Designing a minibinder against a rhodanese domain

A phenylalanine sits on one of the target's helices, near loops rich in proline and glycine. That surface belongs to a rhodanese domain-containing protein from Actinomycetota, and our 72-residue minibinder meets it with two helices. Every structure and binding outcome here comes from computation, not from experiment.

Target sequence: MAVGTNRRTLEELLDAARARIKQLEPAQAFAEAERGAVLIDIRSDFDRERDGIIPGSLHIPRTVLEWRLDPESSWRNPHVGGLDEQILLLCDHGFSSSFAAANLIDLGFARAGDIVGGFAAWQAAGLPTSPSPRYRRQPGEPAGMRPADP

Starting binder: DDDEDESEDERAARKEQRKEEYIAAFRILLRQLRRAAAAASSSEDFLEDGAEILEQLAALLKSFIKFFLSDQ

This is the structural model for those sequences.
């Protein structure tokens, strides 16, 4: 350990985030989704168009995730239920989703977690995927507006 | 053992598992349709939100047909 540095490495930050959440392998996440867990895809539209989607997952890009989930936000996605929902995030490779899930724990989603290895691992496991649907305005999203900066 | 040499029993089990996975994916999509209906403030909002789910259902059905009814 280097003396005189107070920074934390990416690995340390990631480990800290992962200690606060539940991480599920793709097949486990799929089983939980069948039981009612909400899969949230935080990838960009570009990644979804390129690689496809997990059927039935909700799309909430990482950049607006907290605004779309906080129950007191005027930008809240109405298709996500209350704080007792099991929310399982996926990104492309399972890294940014771990940070995002830790943020959701702080927002009060006590059952927040992510999918180990993200969409890539889901595909590698041979689980069902679909082409990205055509763009549509998301539920609860005002036309032409963006969430307020905090 | 050679992982590339799949027995007839193993192939049948894998195909049955994939069928069950597709059925589970259909159930998840139908649950999302119910969530959209419960959250909709109008029938117009529901129809717009439901259109994405219906598109996904159609795509999943095509994939299911391709997987189970195409020549191997």
């Amino acid at each position: 350990m280097a003396v005189g540095t107070n920074r934390r490495t990416l690995e340390e930050l990631l480990d800290a985030a992962r200690a606060r959440i539940k991480q599920l392998e793709p097949a486990q996440a799929f089983a939980e989704a069948e039981r009612g867990a909400v899969l949230i895809d935080i990838r960009s539209d570009f990644d979804r168009e390129r690689d496809g989607i997990i059927p039935g997952s909700l799309h909430i890009p990482r950049t607006v995730l907290e605004w779309r989930l906080d129950p007191e936000s005027s930008w809240r996605n109405p298709h996500v239920g209350g704080l007792d929902e099991q929310i399982l995030l996926l990104c492309d490779h399972g890294f940014s989703s771990s940070f995002a899930a830790a943020n959701l724990i702080d927002l009060g989603f006590a059952r927040a977690g992510d999918i180990v290895g993200g969409f890539a691992a889901w595909q590698a496991a041979g689980l069902p995927t679909s082409p990205s649907p055509r763009y549509r305005r998301q539920p609860g999203e005002p036309a032409g507006m963006r969430p307020a900066d905090p | 053992d050679d992982d590339e040499d799949e027995s007839e029993d193993e192939r049948a089990a894998r195909k049955e598992q994939r069928k069950e996975e597709y059925i589970a994916a259909f159930r998840i999509l139908l649950r999302q349709l119910r969530r959209a209906a419960a959250a909709a403030s109008s029938s117009e909002d529901f129809l717009e939100d439901g259109a994405e789910i219906l598109e996904q259902l159609a795509a999943l059905l095509k994939s299911f047909i391709k997987f189970f009814l195409s020549d191997q």

On the binder's first helix, Glu21, Ala24, Ala25 and Ile28 gather around that phenylalanine, target Phe30, while Arg31, Gln32 and Arg35 hydrogen-bond to the target's backbone. The second helix runs past target Ile53 and the loop around Pro133. Each step mutates the template, meaning the best binder so far.

Problem: How do E21D, L29H and A39G alter the predicted interaction?

Solution: It is greatly diminished. In the template, these first-helix residues all touch the target: Glu21 at Phe30 and Pro128, Leu29 at Pro55 and Gly56, and Ala39 at Pro78. The mutant cannot be placed reliably. A shorter reach at 21, more polarity at 29 or a helix loosened by glycine could each contribute.

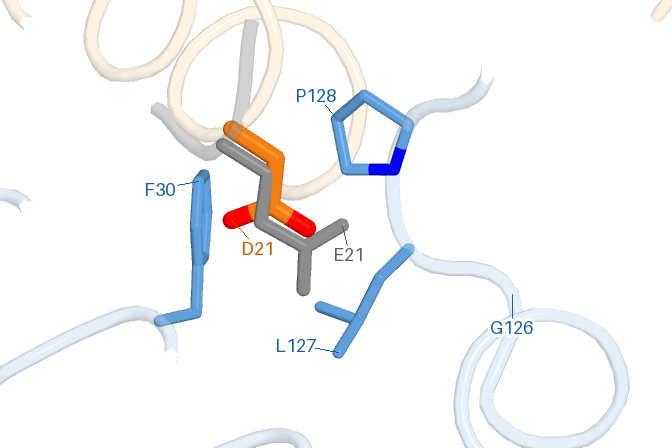
E21D near target Phe30 and Pro128, with the old side chain in gray, the new one in orange and target residues in blue. The close-ups each come from a single predicted structure, whose polar contacts are dashed; the text goes by what most predictions agree on, which may be fewer bonds.

Problem: Should we expect R31E, A36D and E52Q to leave binding intact, or change it?

Solution: Expect a large change for the worse. Binder Arg31 normally bonds to the backbone of target Ala33 and Glu34, Ala36 grazes target His79, and Glu52 rests on target Pro133. No dependable pose emerges afterward. Glutamate cannot donate arginine's hydrogen bonds, which is one possible cause.

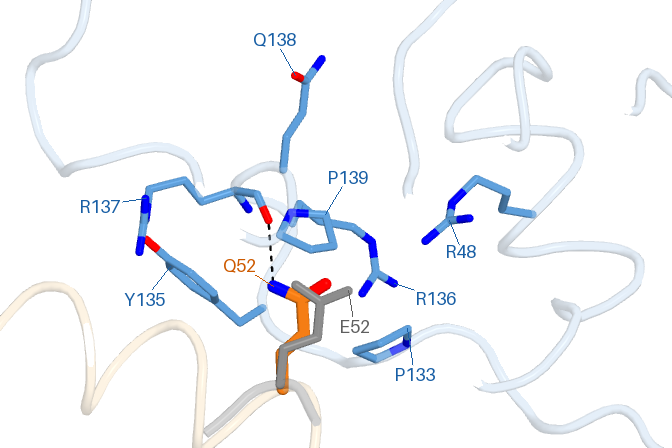
E52Q beside target Arg48 and the loop from Pro133 to Pro139.

Problem: What do R35K, Q56K and L60H do to the modelled interaction?

Solution: They loosen it in the model. The template's Arg35 bonds to the backbone of target Gly36 and pairs with target Glu85. Its Gln56 touches target Ile53 and bonds to target Gly56, while its Leu60 brushes target Pro55 and Ser130. The mutant's placement is too uncertain to show which contacts survive.

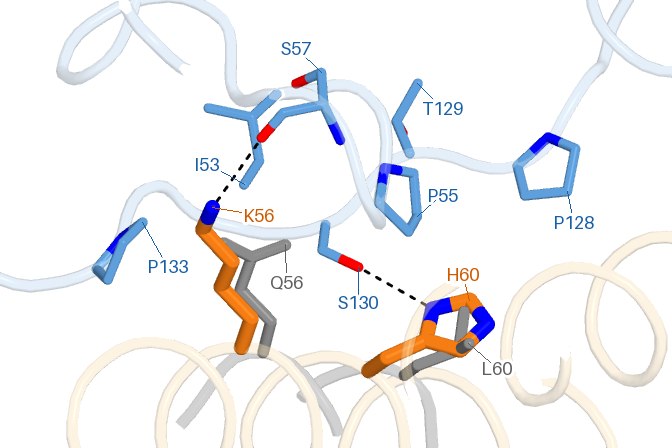
Q56K and L60H with target Ile53, Pro55, Ser130 and Pro133.

Problem: Do R31Q, Q32K and E52L improve predicted binding?

Solution: No, this design is predicted to bind worse. Binder Gln31 keeps the backbone bond to target Glu34 but drops the one to Ala33. Binder Lys32 bonds to target Ser57 instead of Gly56, and Leu52 trades target Pro133 for Arg137 and Pro139. The binder's Glu55 and Gln56 also lose contacts, so a disturbed second helix may outweigh new contacts along the first.

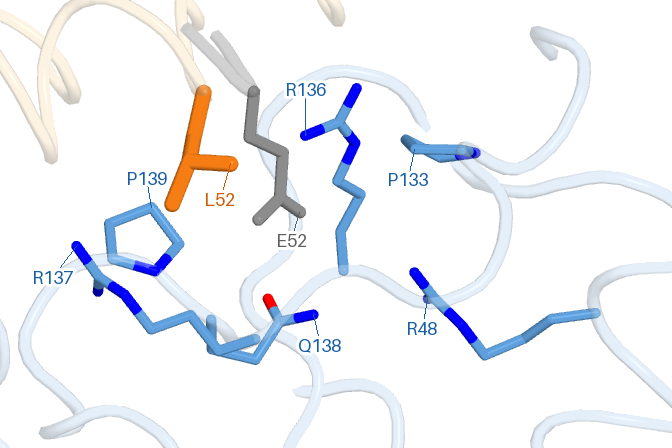
E52L among target Pro133, Arg137 and Pro139.

Problem: Is predicted binding lost with E52S?

Solution: No, it is computed to stay about the same, and the template stands. Where glutamate leans on target Pro133, the small serine only skims that loop, and binder Gln56 picks up a contact with the proline. Position 52 apparently does not need a long acidic side chain in this template.

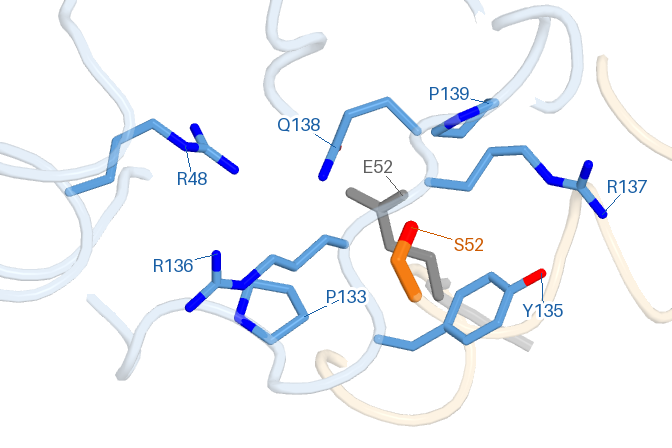
E52S alongside the target loop from Pro133 to Pro139.

Problem: What is the computed binding consequence of A59N?

Solution: Essentially unaltered binding is predicted, so the mutation is not kept. On the second helix, alanine hardly reaches target Ser130 and Pro131. Asparagine lies against Pro131 and hydrogen-bonds to its backbone, and binder Arg18 gains a bond to target Gly126. Added hydrogen bonds need not pay off, perhaps because they replace bonds to water.

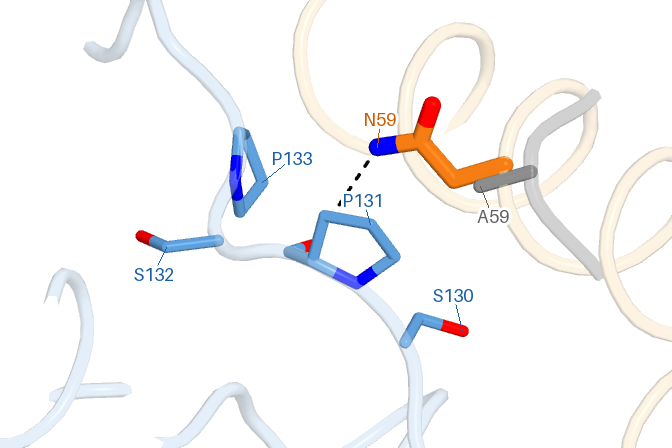
A59N next to target Ser130, Pro131, Ser132 and Pro133.

Problem: How do E21F, F26L and A59S alter the modelled interaction?

Solution: It is predicted to diminish. Binder Phe21 retains glutamate's contacts with target Phe30 and Pro128 and adds Leu127. Binder position 26 has no lasting target contact either way, and Ser59 is as marginal as the alanine it replaces. These contacts do not explain the decline.

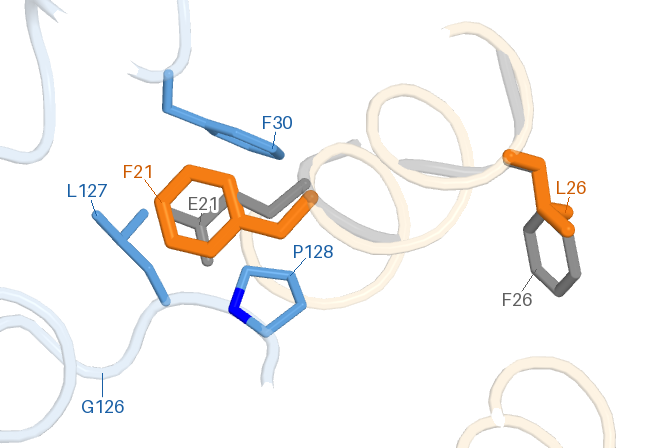
E21F and F26L, shown with target Phe30, Leu127 and Pro128.

Problem: Should we expect E21L, A24K and A25M to preserve binding, or change it?

Solution: Expect a change for the worse. All three positions keep their neighbours around target Phe30. Binder Leu21 also reaches target Leu127, Lys24 forms a salt bridge with target Glu34, and Met25 extends to target Pro55. Despite those gains, replacing two alanines with long side chains may crowd a close-fitting helix face.

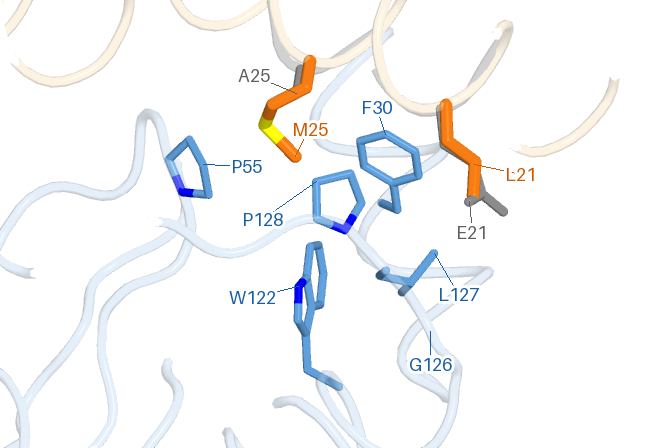
E21L and A25M near target Phe30, Pro55, Leu127 and Pro128.

Problem: What do E21Q, R35K and A59N do to the predicted interaction?

Solution: They tighten it greatly in the model, and this design becomes the template. Binder Gln21 touches target Leu127 as well as Phe30 and Pro128. Binder Lys35 gives up arginine's links to target Gly36 and Glu85, while Asn59 again bonds to the backbone of target Pro131. Elsewhere, binder Tyr22 settles on target Pro128 and Leu60 on target Pro55, though binder Arg27 loses its salt bridge to target Glu34.

Glutamine offers glutamate's length without its charge, which may suit this nonpolar patch. Still, A59N alone changes little and the other two are not tested alone, so the credit belongs to the combination.

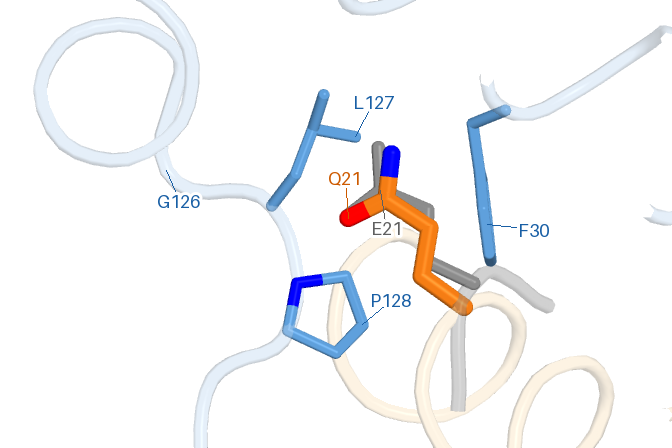
E21Q beside target Phe30, Gly126, Leu127 and Pro128.

Problem: Does Y22K improve predicted binding?

Solution: No, the design is predicted to bind far worse. Tyrosine rests against target Pro128, whereas lysine scarcely meets it. Binder Asn59 also loses its bond to target Pro131, and new salt bridges from the second helix do not compensate. Aromatic rings pair well with proline, so the missing ring is a likely cause.

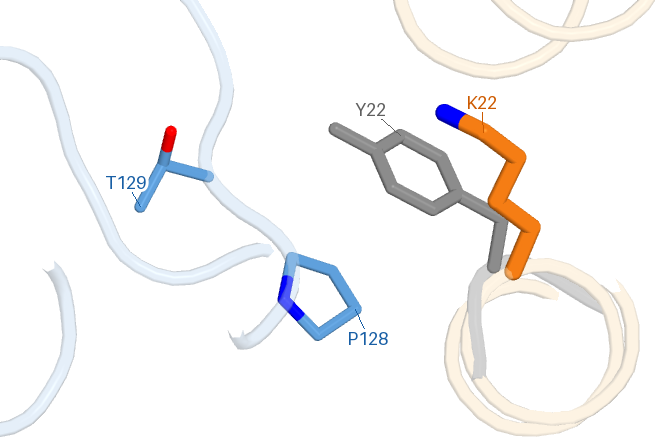
Y22K with target Pro128 and Thr129.

Problem: Is predicted binding lost with Y22T, A25I and R31W?

Solution: Yes, computed binding declines sharply. Binder Thr22 lets go of target Pro128, while Ile25 adds target Phe30 to alanine's contacts with Pro55 and Pro128. Binder Trp31 lies against target Gly36 without arginine's backbone bonds. The result fits a need for the tyrosine, although the other mutations may share the blame.

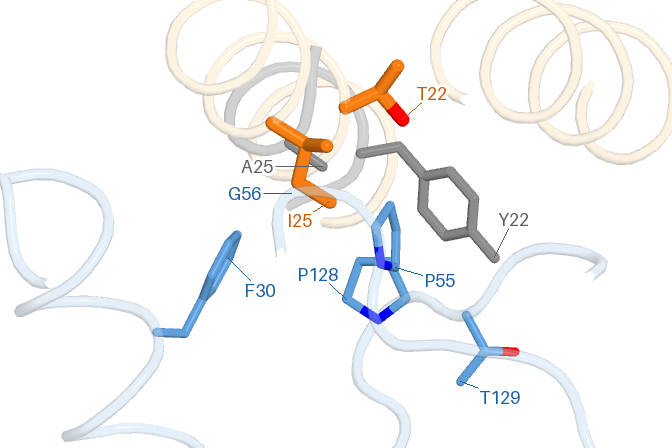
A25I and Y22T near target Phe30, Pro55 and Pro128.

Problem: What is the computed binding consequence of E55Y?

Solution: Reduced binding is predicted. Binder Glu55 lies along target Pro133 and Arg134 and bonds to the latter's backbone. Tyrosine touches target Pro133 and Arg136 but lacks that bond, and binder Asn59 loses its bond to target Pro131. This loop seems to reward well-placed polar groups over added surface.

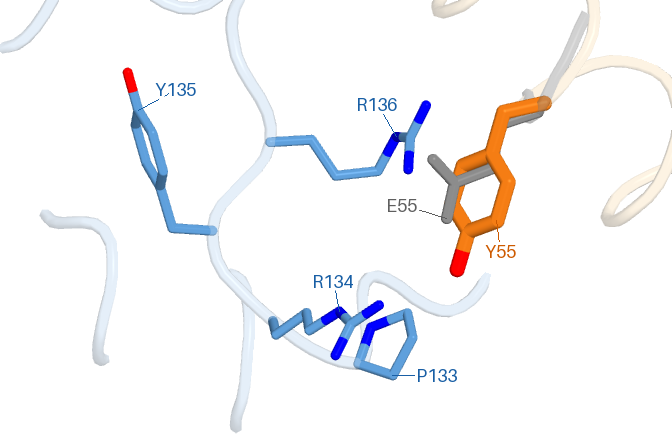
E55Y beside target Pro133, Arg134, Tyr135 and Arg136.

Problem: How does I28W alter the predicted interaction?

Solution: It is severely diminished. Binder Ile28 fits against Phe30, Ala33 and Glu34 on the target's helix, and with tryptophan there the model finds no trustworthy arrangement. The double ring is probably too large for the space between the helices.

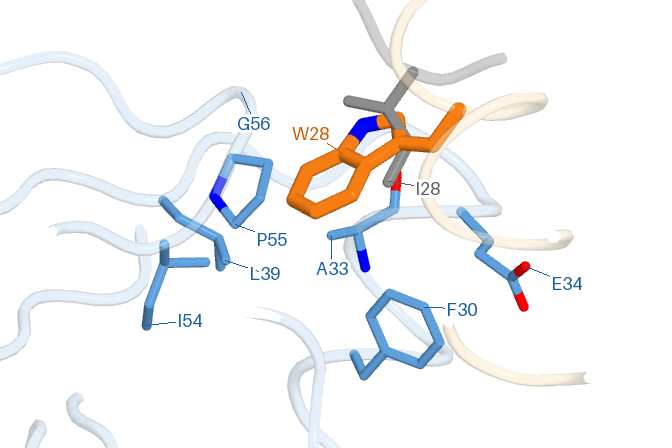
I28W among target Phe30, Ala33, Glu34 and Pro55.

Problem: Should we expect Q21E, Y22R and R31H to leave binding intact, or change it?

Solution: Expect it to become much worse. The mutations return a charge to the patch at target Phe30, Leu127 and Pro128, take the aromatic ring off Pro128, and shorten the side chain that bonds to target Ala33 and Glu34. Any of these could hurt, and the new pose is too doubtful to separate them.

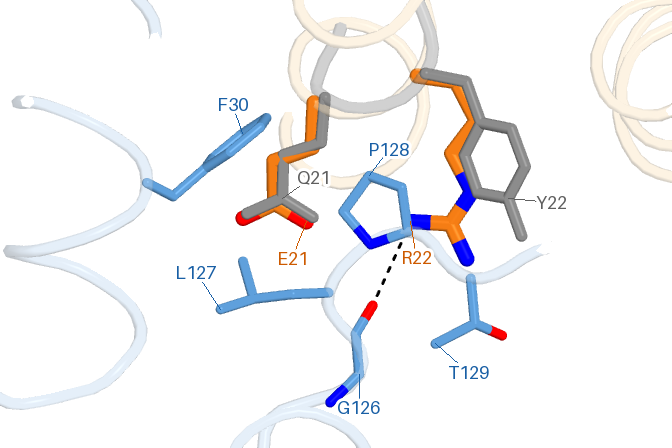
Q21E and Y22R with target Phe30, Leu127 and Pro128.

Problem: What does A39E do to the modelled interaction?

Solution: It is predicted to tighten it, and the mutation joins the template. Neither alanine nor glutamate at this first-helix position holds a steady contact with the target. The gains appear at binder Glu52, which now touches target Pro133 and hydrogen-bonds to Gln138. The effect may be indirect, since local contacts do not explain it.

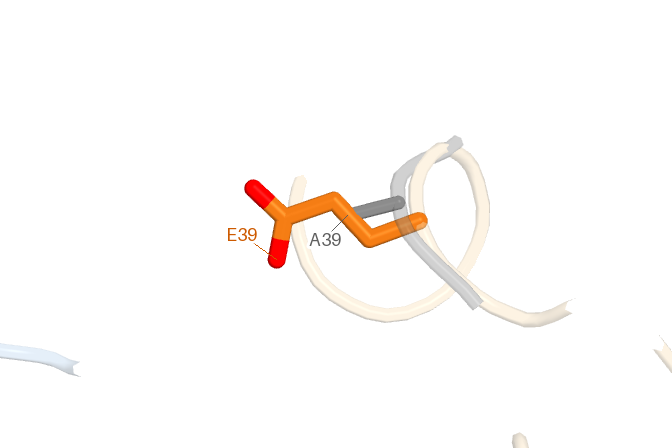
A39E, with the old binder laid onto the new pose and no target residue close enough to draw.

Problem: Does L60Y improve predicted binding?

Solution: No, much weaker binding is predicted. Tyrosine keeps leucine's contacts with target Pro55 and Ser130 and extends to Pro128. Meanwhile, binder Tyr22 loses that same proline, and binder Arg18 comes away from target Gly126. The larger side chain appears to displace part of the first helix.

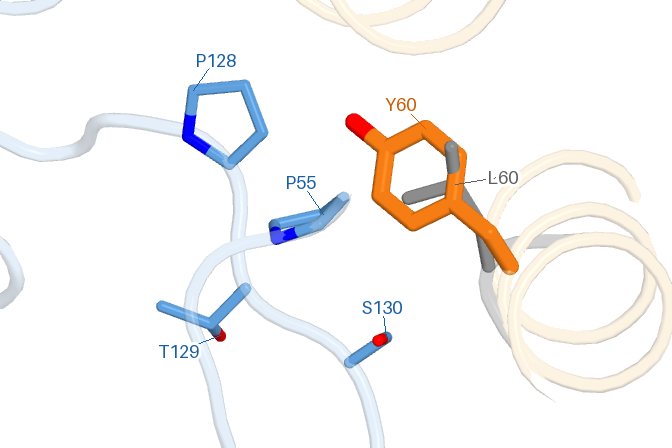
L60Y near target Pro55, Pro128 and Ser130.

Problem: Is predicted binding lost with Q56W?

Solution: Yes, it falls steeply in the model. Binder Gln56 touches target Ile53 and Pro133 while bonding to the backbone of target Gly56. The mutant has no reliable placement. Tryptophan probably cannot match the slim amide's fit or its hydrogen-bond geometry.

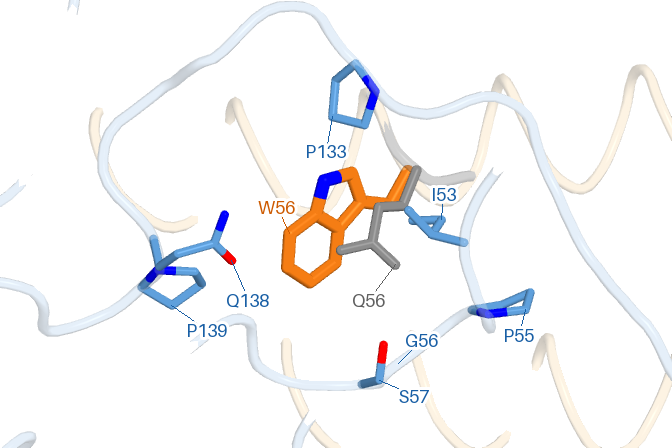
Q56W among target Ile53, Gly56 and Pro133.

Problem: What is the computed binding consequence of Y22N, A24S and Q56H?

Solution: Greatly reduced binding is predicted. The binder gives up its ring at target Pro128, adds a hydroxyl where alanine meets target Phe30 and Glu34, and replaces the amide that bonds to target Gly56. The new contacts cannot be read with confidence, but earlier single mutations make positions 22 and 56 plausible suspects.

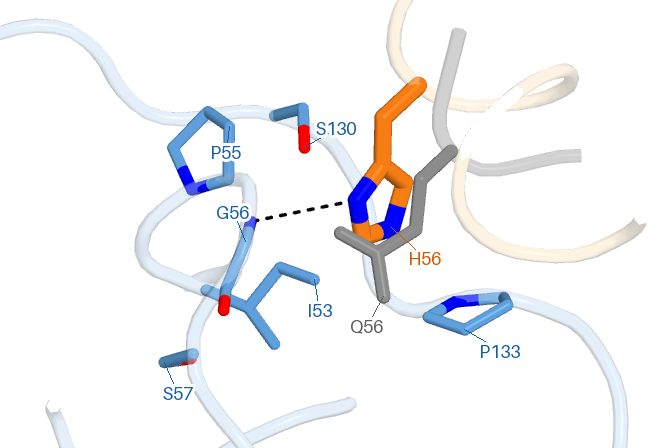
Q56H beside target Ile53, Pro55, Gly56 and Pro133.

Problem: How do Y22K, R31Y and A51T alter the predicted interaction?

Solution: It is strongly diminished. Binder Lys22 leaves target Pro128 and only brushes Thr129, Tyr31 swaps arginine's backbone bonds for contact with target Gly36, and Thr51 meets target Arg136 more fully than alanine does. Binder Arg18 and Gln32 lose their backbone bonds too. Y22K is damaging alone in the previous template, so it may account for much of this.

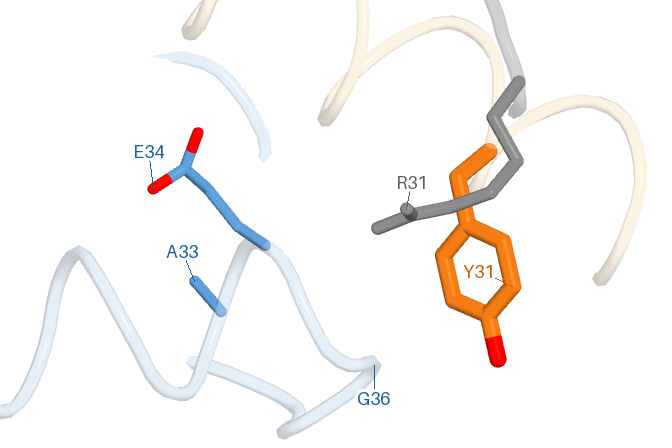
R31Y with target Ala33, Glu34 and Gly36.

The best design overall carries E21Q, R35K and A59N from step 9, plus A39E from step 15. Its interface is modelled with confidence, and it is predicted to bind far better than the starting design.

Final binder: DDDEDESEDERAARKEQRKEQYIAAFRILLRQLRKAAAEASSSEDFLEDGAEILEQLANLLKSFIKFFLSDQ

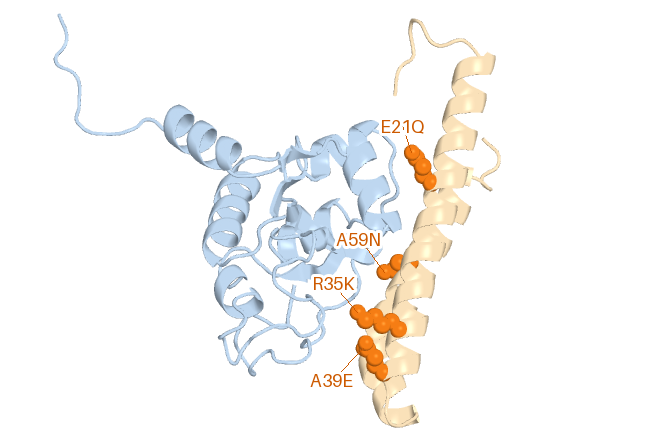
The whole final complex, with the target in pale blue, the binder in pale orange and side chains that differ from the start as orange spheres.

So what does this target want? Along the binder's first helix, the predictions favor a close fit around target Phe30 and Pro128, with an aromatic Tyr22 and a moderately sized, nonpolar Ile28. They also lean toward a neutral Gln21, small alanines at 24 and 25, and Arg31 and Gln32 as partners for the target's backbone, though that evidence comes from combined mutations. Binder Glu39 is favored without a steady contact of its own.

On the binder's second helix, the predictions favor polar side chains that reach the target's backbone: Glu55 to target Arg134, Gln56 to target Gly56 and, in combination, Asn59 to target Pro131. Leucine suits binder position 60, beside target Pro55. They argue against removing the ring at 22, placing large aromatics at 28, 55, 56 or 60, and adding new contacts at the expense of those backbone hydrogen bonds.